# A helical minibinder against the UPF0201 protein AArcMg_3524

The target is AArcMg_3524, a protein of the UPF0201 family. Its site combines two helical stretches with neighbouring loops, and presents both nonpolar and charged side chains.

Target sequence: MTGVYRVDVEITAPVFDTEVTSRVADAITSIFPNADLEESFGEIRGEAHSLEHFSELLHRQEILDTARGEFFSNREGDVFSFALKKQAAFEGRVNFSVGEPDELGEIAVRVRVDEPTLEAYVDQVAPPTEDGRPVEG

Starting binder, 81 residues: MSPKEIMKAMYEYLEKILKEAEEKGIKLKEPLKEIRKLNEKYSILDLYSMLKTEEERRELLEEYRKYRKVIRKLNKIAAKQ

Predicted complex (target, then binder):
């Protein structure tokens, strides 16, 4: 329904000269199925206004603490960002790209939170856990 | 043909095109169209996902690195034409 949150999600993934645009788009939509995608020269750009499926994957994969760490470590004001490994996304899994860039590429995600606050939205997408893991884990 | 053998064959094809571009100055418009068709048929994401072991994936990536380097050289040459 209309949420309490007003967010803008920007998604960018390079399409390497060795890649097929449709497959890179598949990787993005596997994680962000409601994103509106458009091809620009050498990349795909996506726009979305929620992270519902992405959050479901974070819960299912039990990586909420990892996600929170990535969101806050790359925070600038009302914006947080992170990168996902493209190959994992193609296989329907969330795997944050940290440290060394992944050889098969990444999906860059930038989230601006207009209302109510970035912290509140992060808590909705990736709630805190107990003892560093999901309570039901 | 295995994903590794496919990638190697694609690399060897591109190496021949690169040699002709450097030696004979051929125009790359049509060769690059054929390369796009190969990328559509043999997507690296699909090839990688077909493999089940880390060793097979590592071997594919070794061939993929060579293929990427040649593509970059071809595109650089094409941009100057």
């Amino acid at each position: 329904m209309t949420g309490v949150y007003r967010v803008d999600v920007e998604i960018t993934a390079p399409v390497f000269d060795t890649e097929v645009t449709s497959r890179v788009a598949d990787a993005i939509t596997s994680i962000f199925p409601n994103a509106d995608l458009e091809e620009s020269f050498g990349e795909i750009r996506g726009e979305a206004h929620s992270l519902e499926h992405f959050s479901e994957l974070l819960h299912r994969q039990e990586i909420l603490d990892t996600a929170r760490g990535e969101f806050f470590s790359n925070r600038e004001g009302d914006v947080f960002s992170f990168a996902l490994k493209k190959q994992a996304a193609f296989e329907g899994r969330v795997n944050f790209s940290v440290g060394e860039p992944d050889e098969l590429g990444e999906i860059a995600v930038r989230v601006r939170v207009d209302e109510p606050t970035l912290e509140a939205y992060v808590d909705q997408v990736a709630p805190p856990t107990e003892d560093g893991r999901p309570v039901e884990g | 043909m295995s994903p590794k053998e496919i990638m190697k064959a694609m690399y060897e094809y591109l190496e021949k095109i690169l040699k002709e571009a450097e030696e004979k100055g051929i125009k790359l418009k049509e060769p690059l169209k054929e390369i796009r068709k190969l990328n559509e048929k043999y997507s690296i994401l699909d090839l990688y996902s077909m493999l089940k072991t880390e060793e097979e994936r590592r071997e594919l990536l070794e061939e993929y690195r060579k293929y990427r380097k040649v593509i970059r050289k071809l595109n650089k040459i094409a941009a100057k034409q």

Structures and outcomes alike come from comparing computed models, not from measurement. Each design mutates the running best binder, and only improvements carry forward.

## Helix 3 and the approach from helix 2

The first design, L45E, replaces a helix 3 leucine that rests against the target's Arg23, Gln87 and Phe90. It is predicted to underperform the starting binder by a wide margin. The binder can no longer be placed reliably, probably because a carboxylate is costly to bury beside the phenylalanine ring.

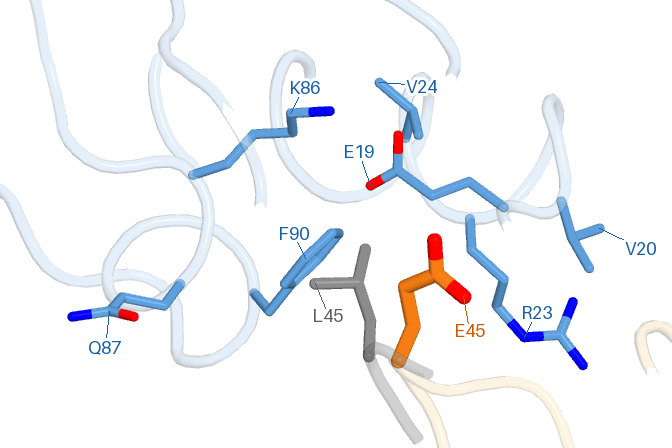
L45E, with the old side chain gray, the new one orange, and target residues including Arg23, Gln87 and Phe90 blue. In every panel, a dashed line is a polar contact in that particular model; the text goes by what most predictions agree on, which may be fewer bonds.

N39L/L45W changes that same leucine along with Asn39 of helix 2, which only grazes the target's Asp17, Thr18 and Val20. The predicted effect on binding, against the running best, is a reduction. Leu39 meets target Thr18, while Trp45 hydrogen-bonds to target Glu19 and spreads across Lys86, Gln87, Phe90 and Leu104. Neither Trp45 nor binder Asp46 now leans on target Arg23, so the indole may be too bulky, though either mutation could be responsible.

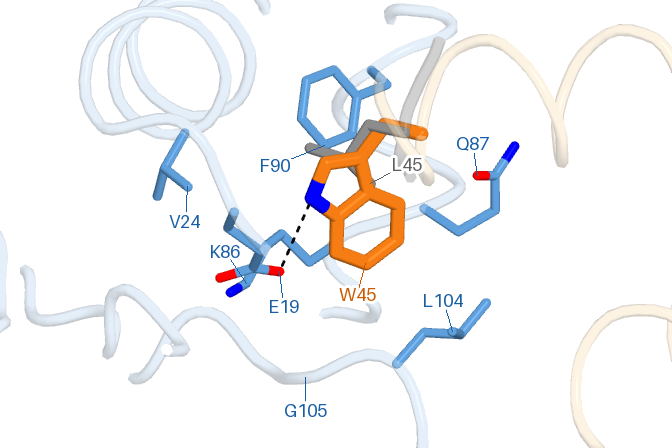
L45W among target Glu19, Lys86, Gln87, Phe90 and Leu104.

S43N alters a serine in the loop before helix 3 that brushes the target's Val20 and Arg23. Modelled binding strength seems level with the running best. Asn43 settles against target Arg23, apparently to little advantage.

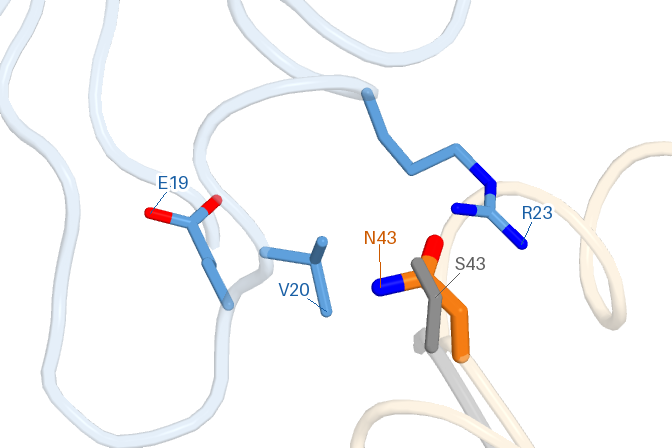
S43N beside target Glu19, Val20 and Arg23.

N39D puts a charge where Asn39 skims the target's Asp17, Thr18 and Val20. In the prediction it roughly matches the running best. Asp39 contacts target Thr18 and binder Ser49 reaches target Glu91, but the nearby acidic groups may offset any gain.

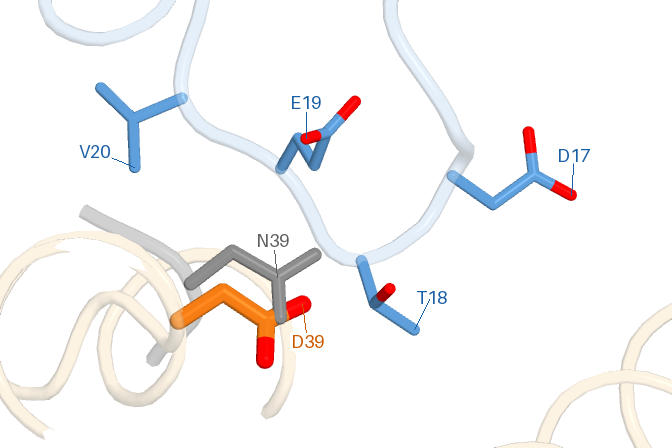
N39D near target Asp17, Thr18, Glu19 and Val20.

Y48E removes a helix 3 ring lying against the target's Gln87 and Leu104. The computed effect is a large reduction in binding. No dependable binding mode remains, which suggests that a small charged group cannot replace the ring's broad surface.

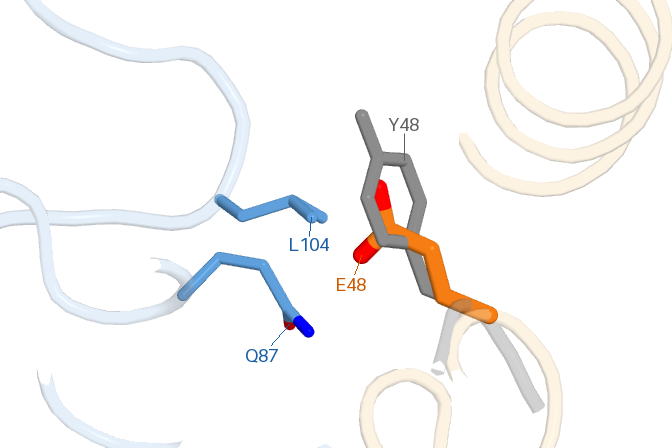
Y48E, overlaid on the earlier design's pose, with target Gln87 and Leu104.

## Across the face of the helical bundle

L45V/R68I shortens the leucine facing the target's Arg23, Gln87 and Phe90. It also replaces Arg68 of helix 4, which touches target Phe16 and Thr18 and hydrogen-bonds to the Glu103 backbone. Predicted binding strength is far lower than for the running best, and the docking becomes uncertain. Valine may lack the reach, and isoleucine's side chain cannot hydrogen-bond, but their shares cannot be separated.

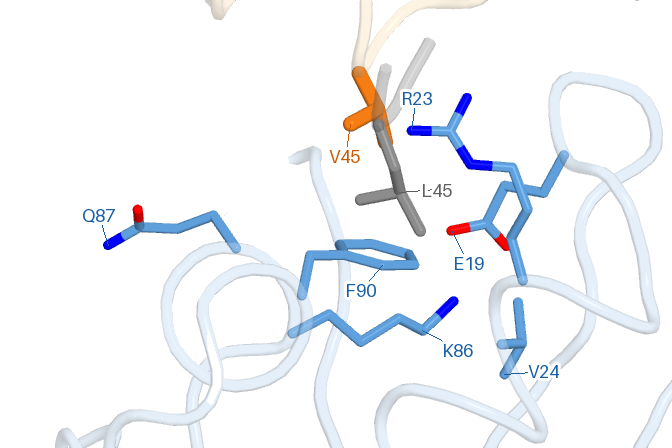
L45V facing target Arg23, Gln87 and Phe90.

D46S/R57F changes two salt-bridging residues: Asp46 on helix 3, paired with target Arg23, and Arg57 on helix 4, paired with target Glu91. This design is expected to fall far short of the running best. It has no trustworthy placement, plausibly because one or both charge pairs help to orient the binder.

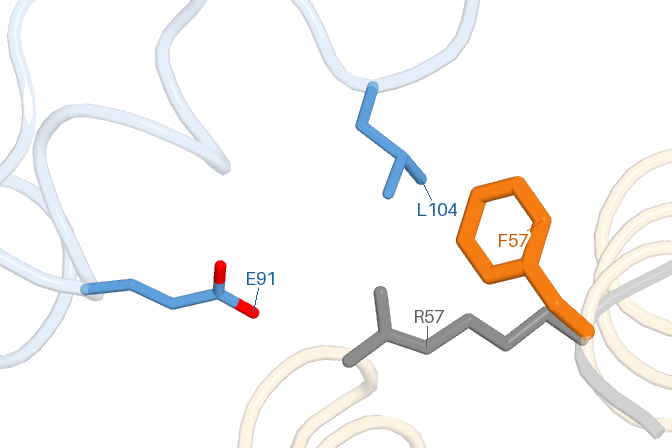
R57F, overlaid on the earlier design's pose, with target Glu91 and Leu104.

L14S/I44L changes Leu14 of helix 1, which has no stable target contact, and Ile44 of helix 3, which lightly touches the target's Thr18, Glu19 and Leu104. The predicted effect is an improvement, making this the running best. Leu44 now engages target Leu104 as binder Tyr64 leaves it, and binder Ser49 meets target Glu91. This design alone cannot tell us which mutation helps.

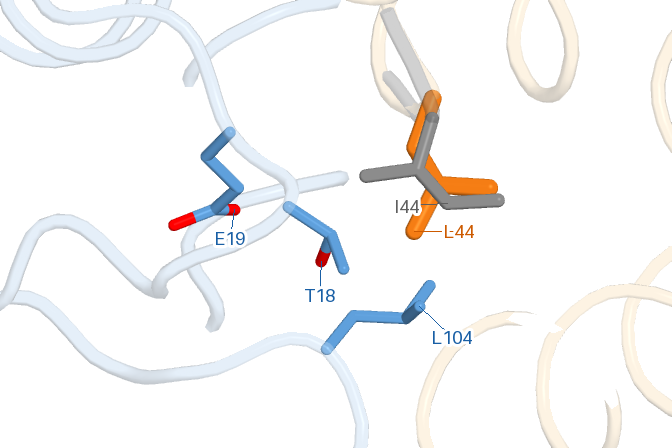
I44L near target Thr18, Glu19 and Leu104.

L44I restores isoleucine where Leu44 contacts the target's Leu104, keeping Ser14. Computed binding strength is higher again, and this becomes the running best. Ile44 holds that contact, binder Tyr64 gains target Glu103 and Leu104, and binder Tyr48 slips off Leu104. Only L14S now differs from the start, so it accounts for the net gain, though no direct contact explains why.

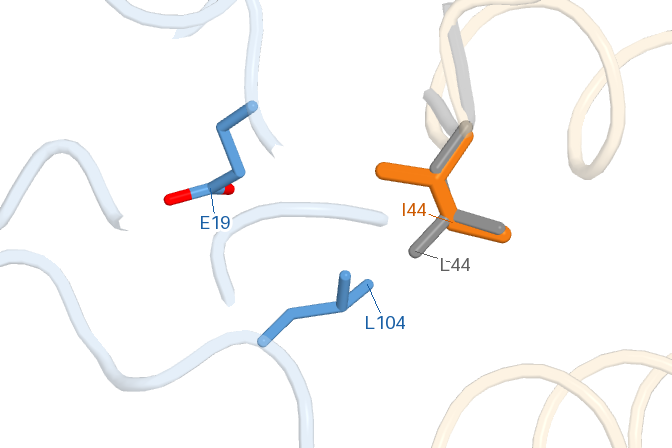
L44I beside target Glu19 and Leu104.

Y48R/E62K replaces the tyrosine, currently against the target's Gln87, and Glu62 of helix 4, which has no regular target partner. It is predicted to underperform the running best severely, leaving the complex poorly defined. Given Y48E, losing the ring is the likelier cause, although E62K is not tested alone.

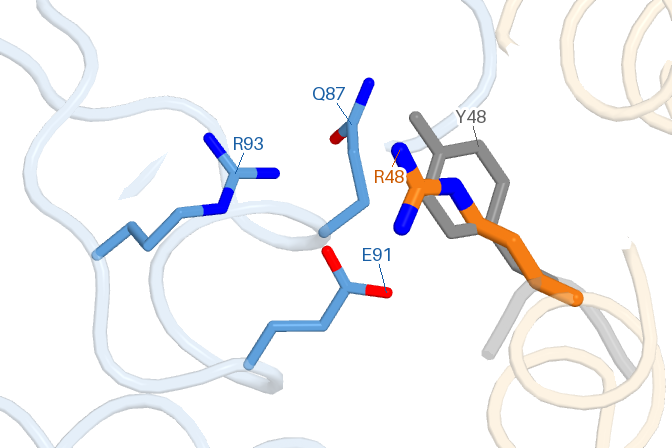
Y48R, overlaid on the earlier design's pose, with target Gln87, Glu91 and Arg93.

A21S/N39Q changes Ala21 of helix 1, which makes no lasting target contact, and Asn39, now resting on the target's Thr18. The modelled effect is an improvement, and both mutations join the running best. Gln39 keeps that contact and hydrogen-bonds to the backbone of target Asp17, while binder Asp46, Tyr48 and Ser49 gain target Phe90, Leu104 and Glu91, respectively. A few other contacts lapse. Glutamine's longer reach is an attractive explanation, but Ser21 may contribute.

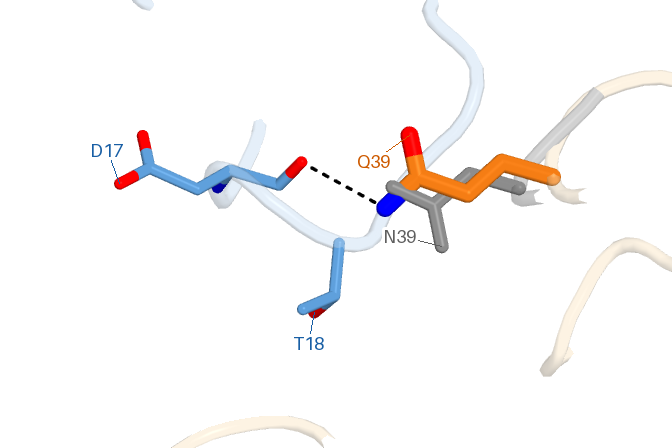
N39Q beside target Asp17 and Thr18.

D46Y/R57Y revisits the salt bridges to the target's Arg23 and Glu91; Asp46 also touches target Phe90, and Arg57 lies near the like-charged target Arg93. Expected binding strength is far lower than for the running best. Tyr46 merely grazes target Phe90, and Tyr57 target Asp102. The rings seem to offer little in return for the lost charge pairs.

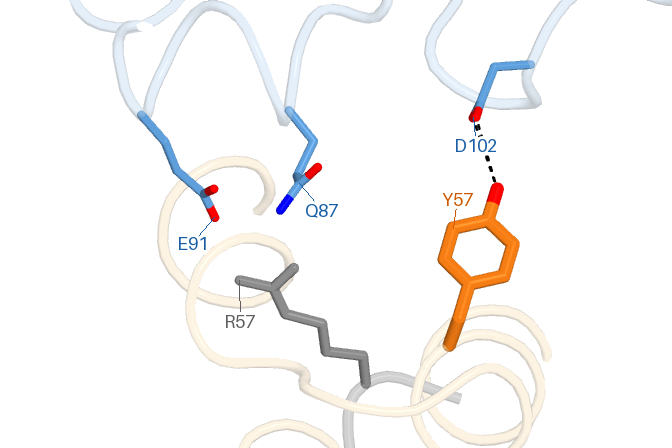
R57Y with target Gln87, Glu91 and Asp102.

L45F/Y48F changes the leucine on the target's Arg23, Gln87 and Phe90 and the tyrosine on its Gln87 and Leu104. The design is predicted to roughly match the running best. Phe48 keeps both partners, suggesting that the hydroxyl is dispensable. Phe45 extends to target Glu19, Val24 and Lys86 and makes a backbone hydrogen bond to Gln87, but binder Asp46 loses its packing, perhaps cancelling the benefit.

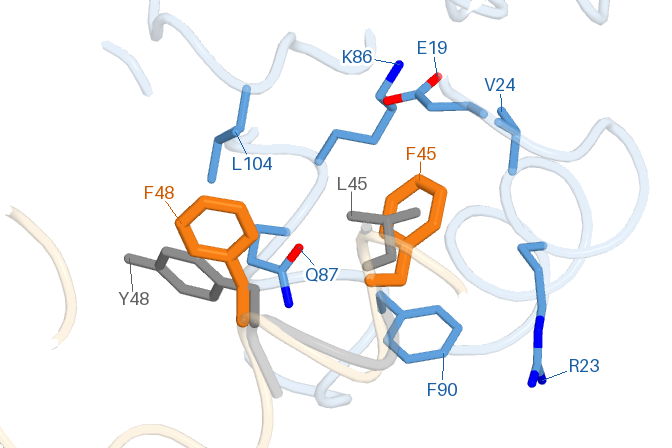
L45F/Y48F among target Arg23, Lys86, Gln87, Phe90 and Leu104.

## Helix 4 and the target's loops

D46Q/R68Q neutralizes Asp46, which bridges to target Arg23 and touches Phe90, and Arg68, which now bridges to target Glu103 and touches Thr18. The computed effect on binding is a reduction. Both glutamines preserve the packing but lose the salt bridges, implying that charge matters at one position or both.

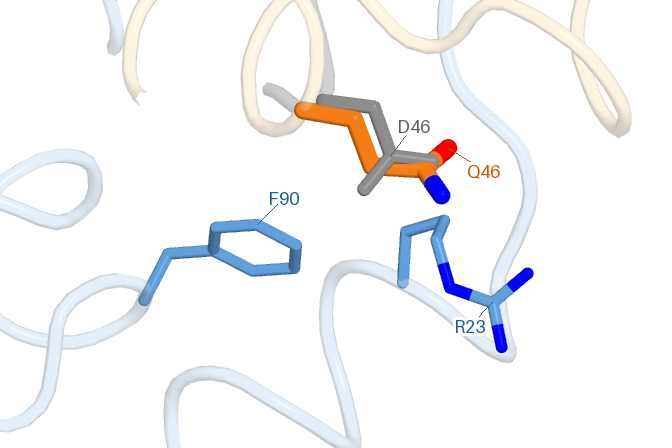
D46Q against target Arg23 and Phe90.

Y67R replaces a helix 4 tyrosine that leans on the target's Thr18. Predicted binding strength seems level with the running best. Arg67 hardly reaches the threonine, while binder Gln39 gains a hydrogen bond to the backbone of target Glu19. The ring's contact is probably minor, or compensated.

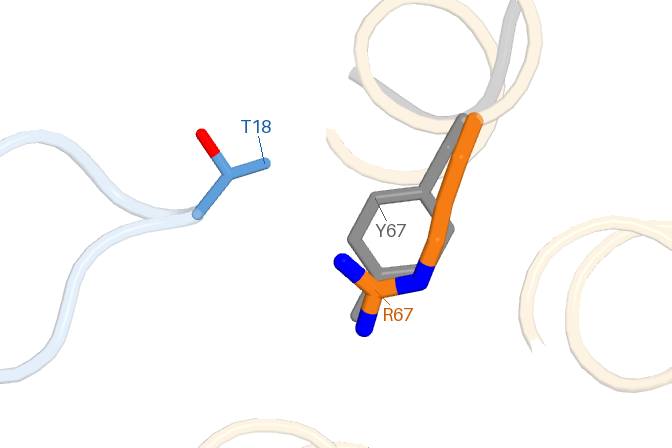
Y67R beside target Thr18.

R65K swaps a helix 4 arginine that lies along the target's Glu103 in a salt bridge. As modelled, it about matches the running best. Lys65 preserves both packing and charge pairing, so either cation appears to serve.

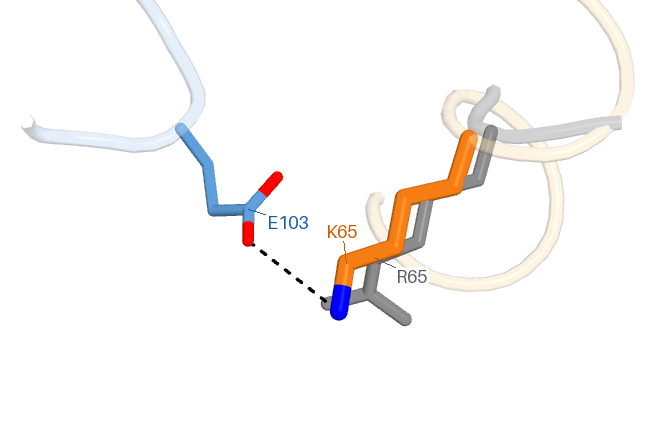
R65K beside target Glu103.

K27T/K69E changes two lysines, in a loop and on helix 4 respectively, neither in steady contact with the target. The predicted effect is essentially neutral. The new residues find no target partners either, which probably explains the tolerance.

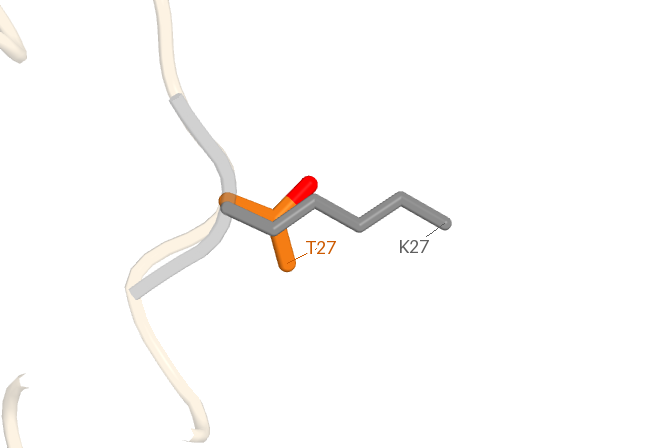
K27T, with no target residue close enough to draw.

## The interface as a whole

The best design overall is the one produced by A21S/N39Q, carrying L14S/A21S/N39Q relative to the start. It is predicted to bind far better than the starting binder, with a confidently modelled interface.

Final sequence: MSPKEIMKAMYEYSEKILKESEEKGIKLKEPLKEIRKLQEKYSILDLYSMLKTEEERRELLEEYRKYRKVIRKLNKIAAKQ

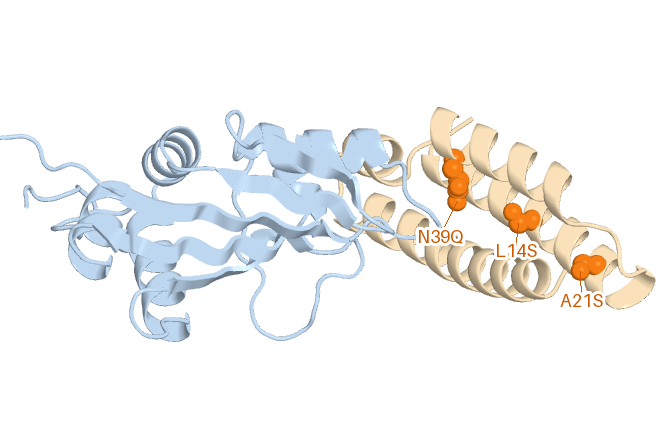
The final complex, with the target pale blue, the binder pale orange and side chains that differ from the start as orange spheres.

The predictions favor a nonpolar centre on binder helix 3: leucine at 45 against target Arg23, Gln87 and Phe90, and an aromatic ring at 48 against target Gln87 and Leu104. Phenylalanine at both is tolerated. Around this centre they favor complementary charges, with binder Asp46 facing target Arg23, binder Arg57 facing target Glu91, and binder Arg68 facing target Glu103, although that evidence comes from paired mutations. Lysine or arginine serves at 65.

They also favor binder Ser14, for reasons the contacts leave open, and Gln39 reaching the target's Asp17 backbone, in company with binder Ser21. Binder positions 27, 43, 67 and 69 accept the changes tried. The models argue against charge at 45 or 48 and against removing the salt bridges in pairs, and, less certainly, against valine or tryptophan at 45.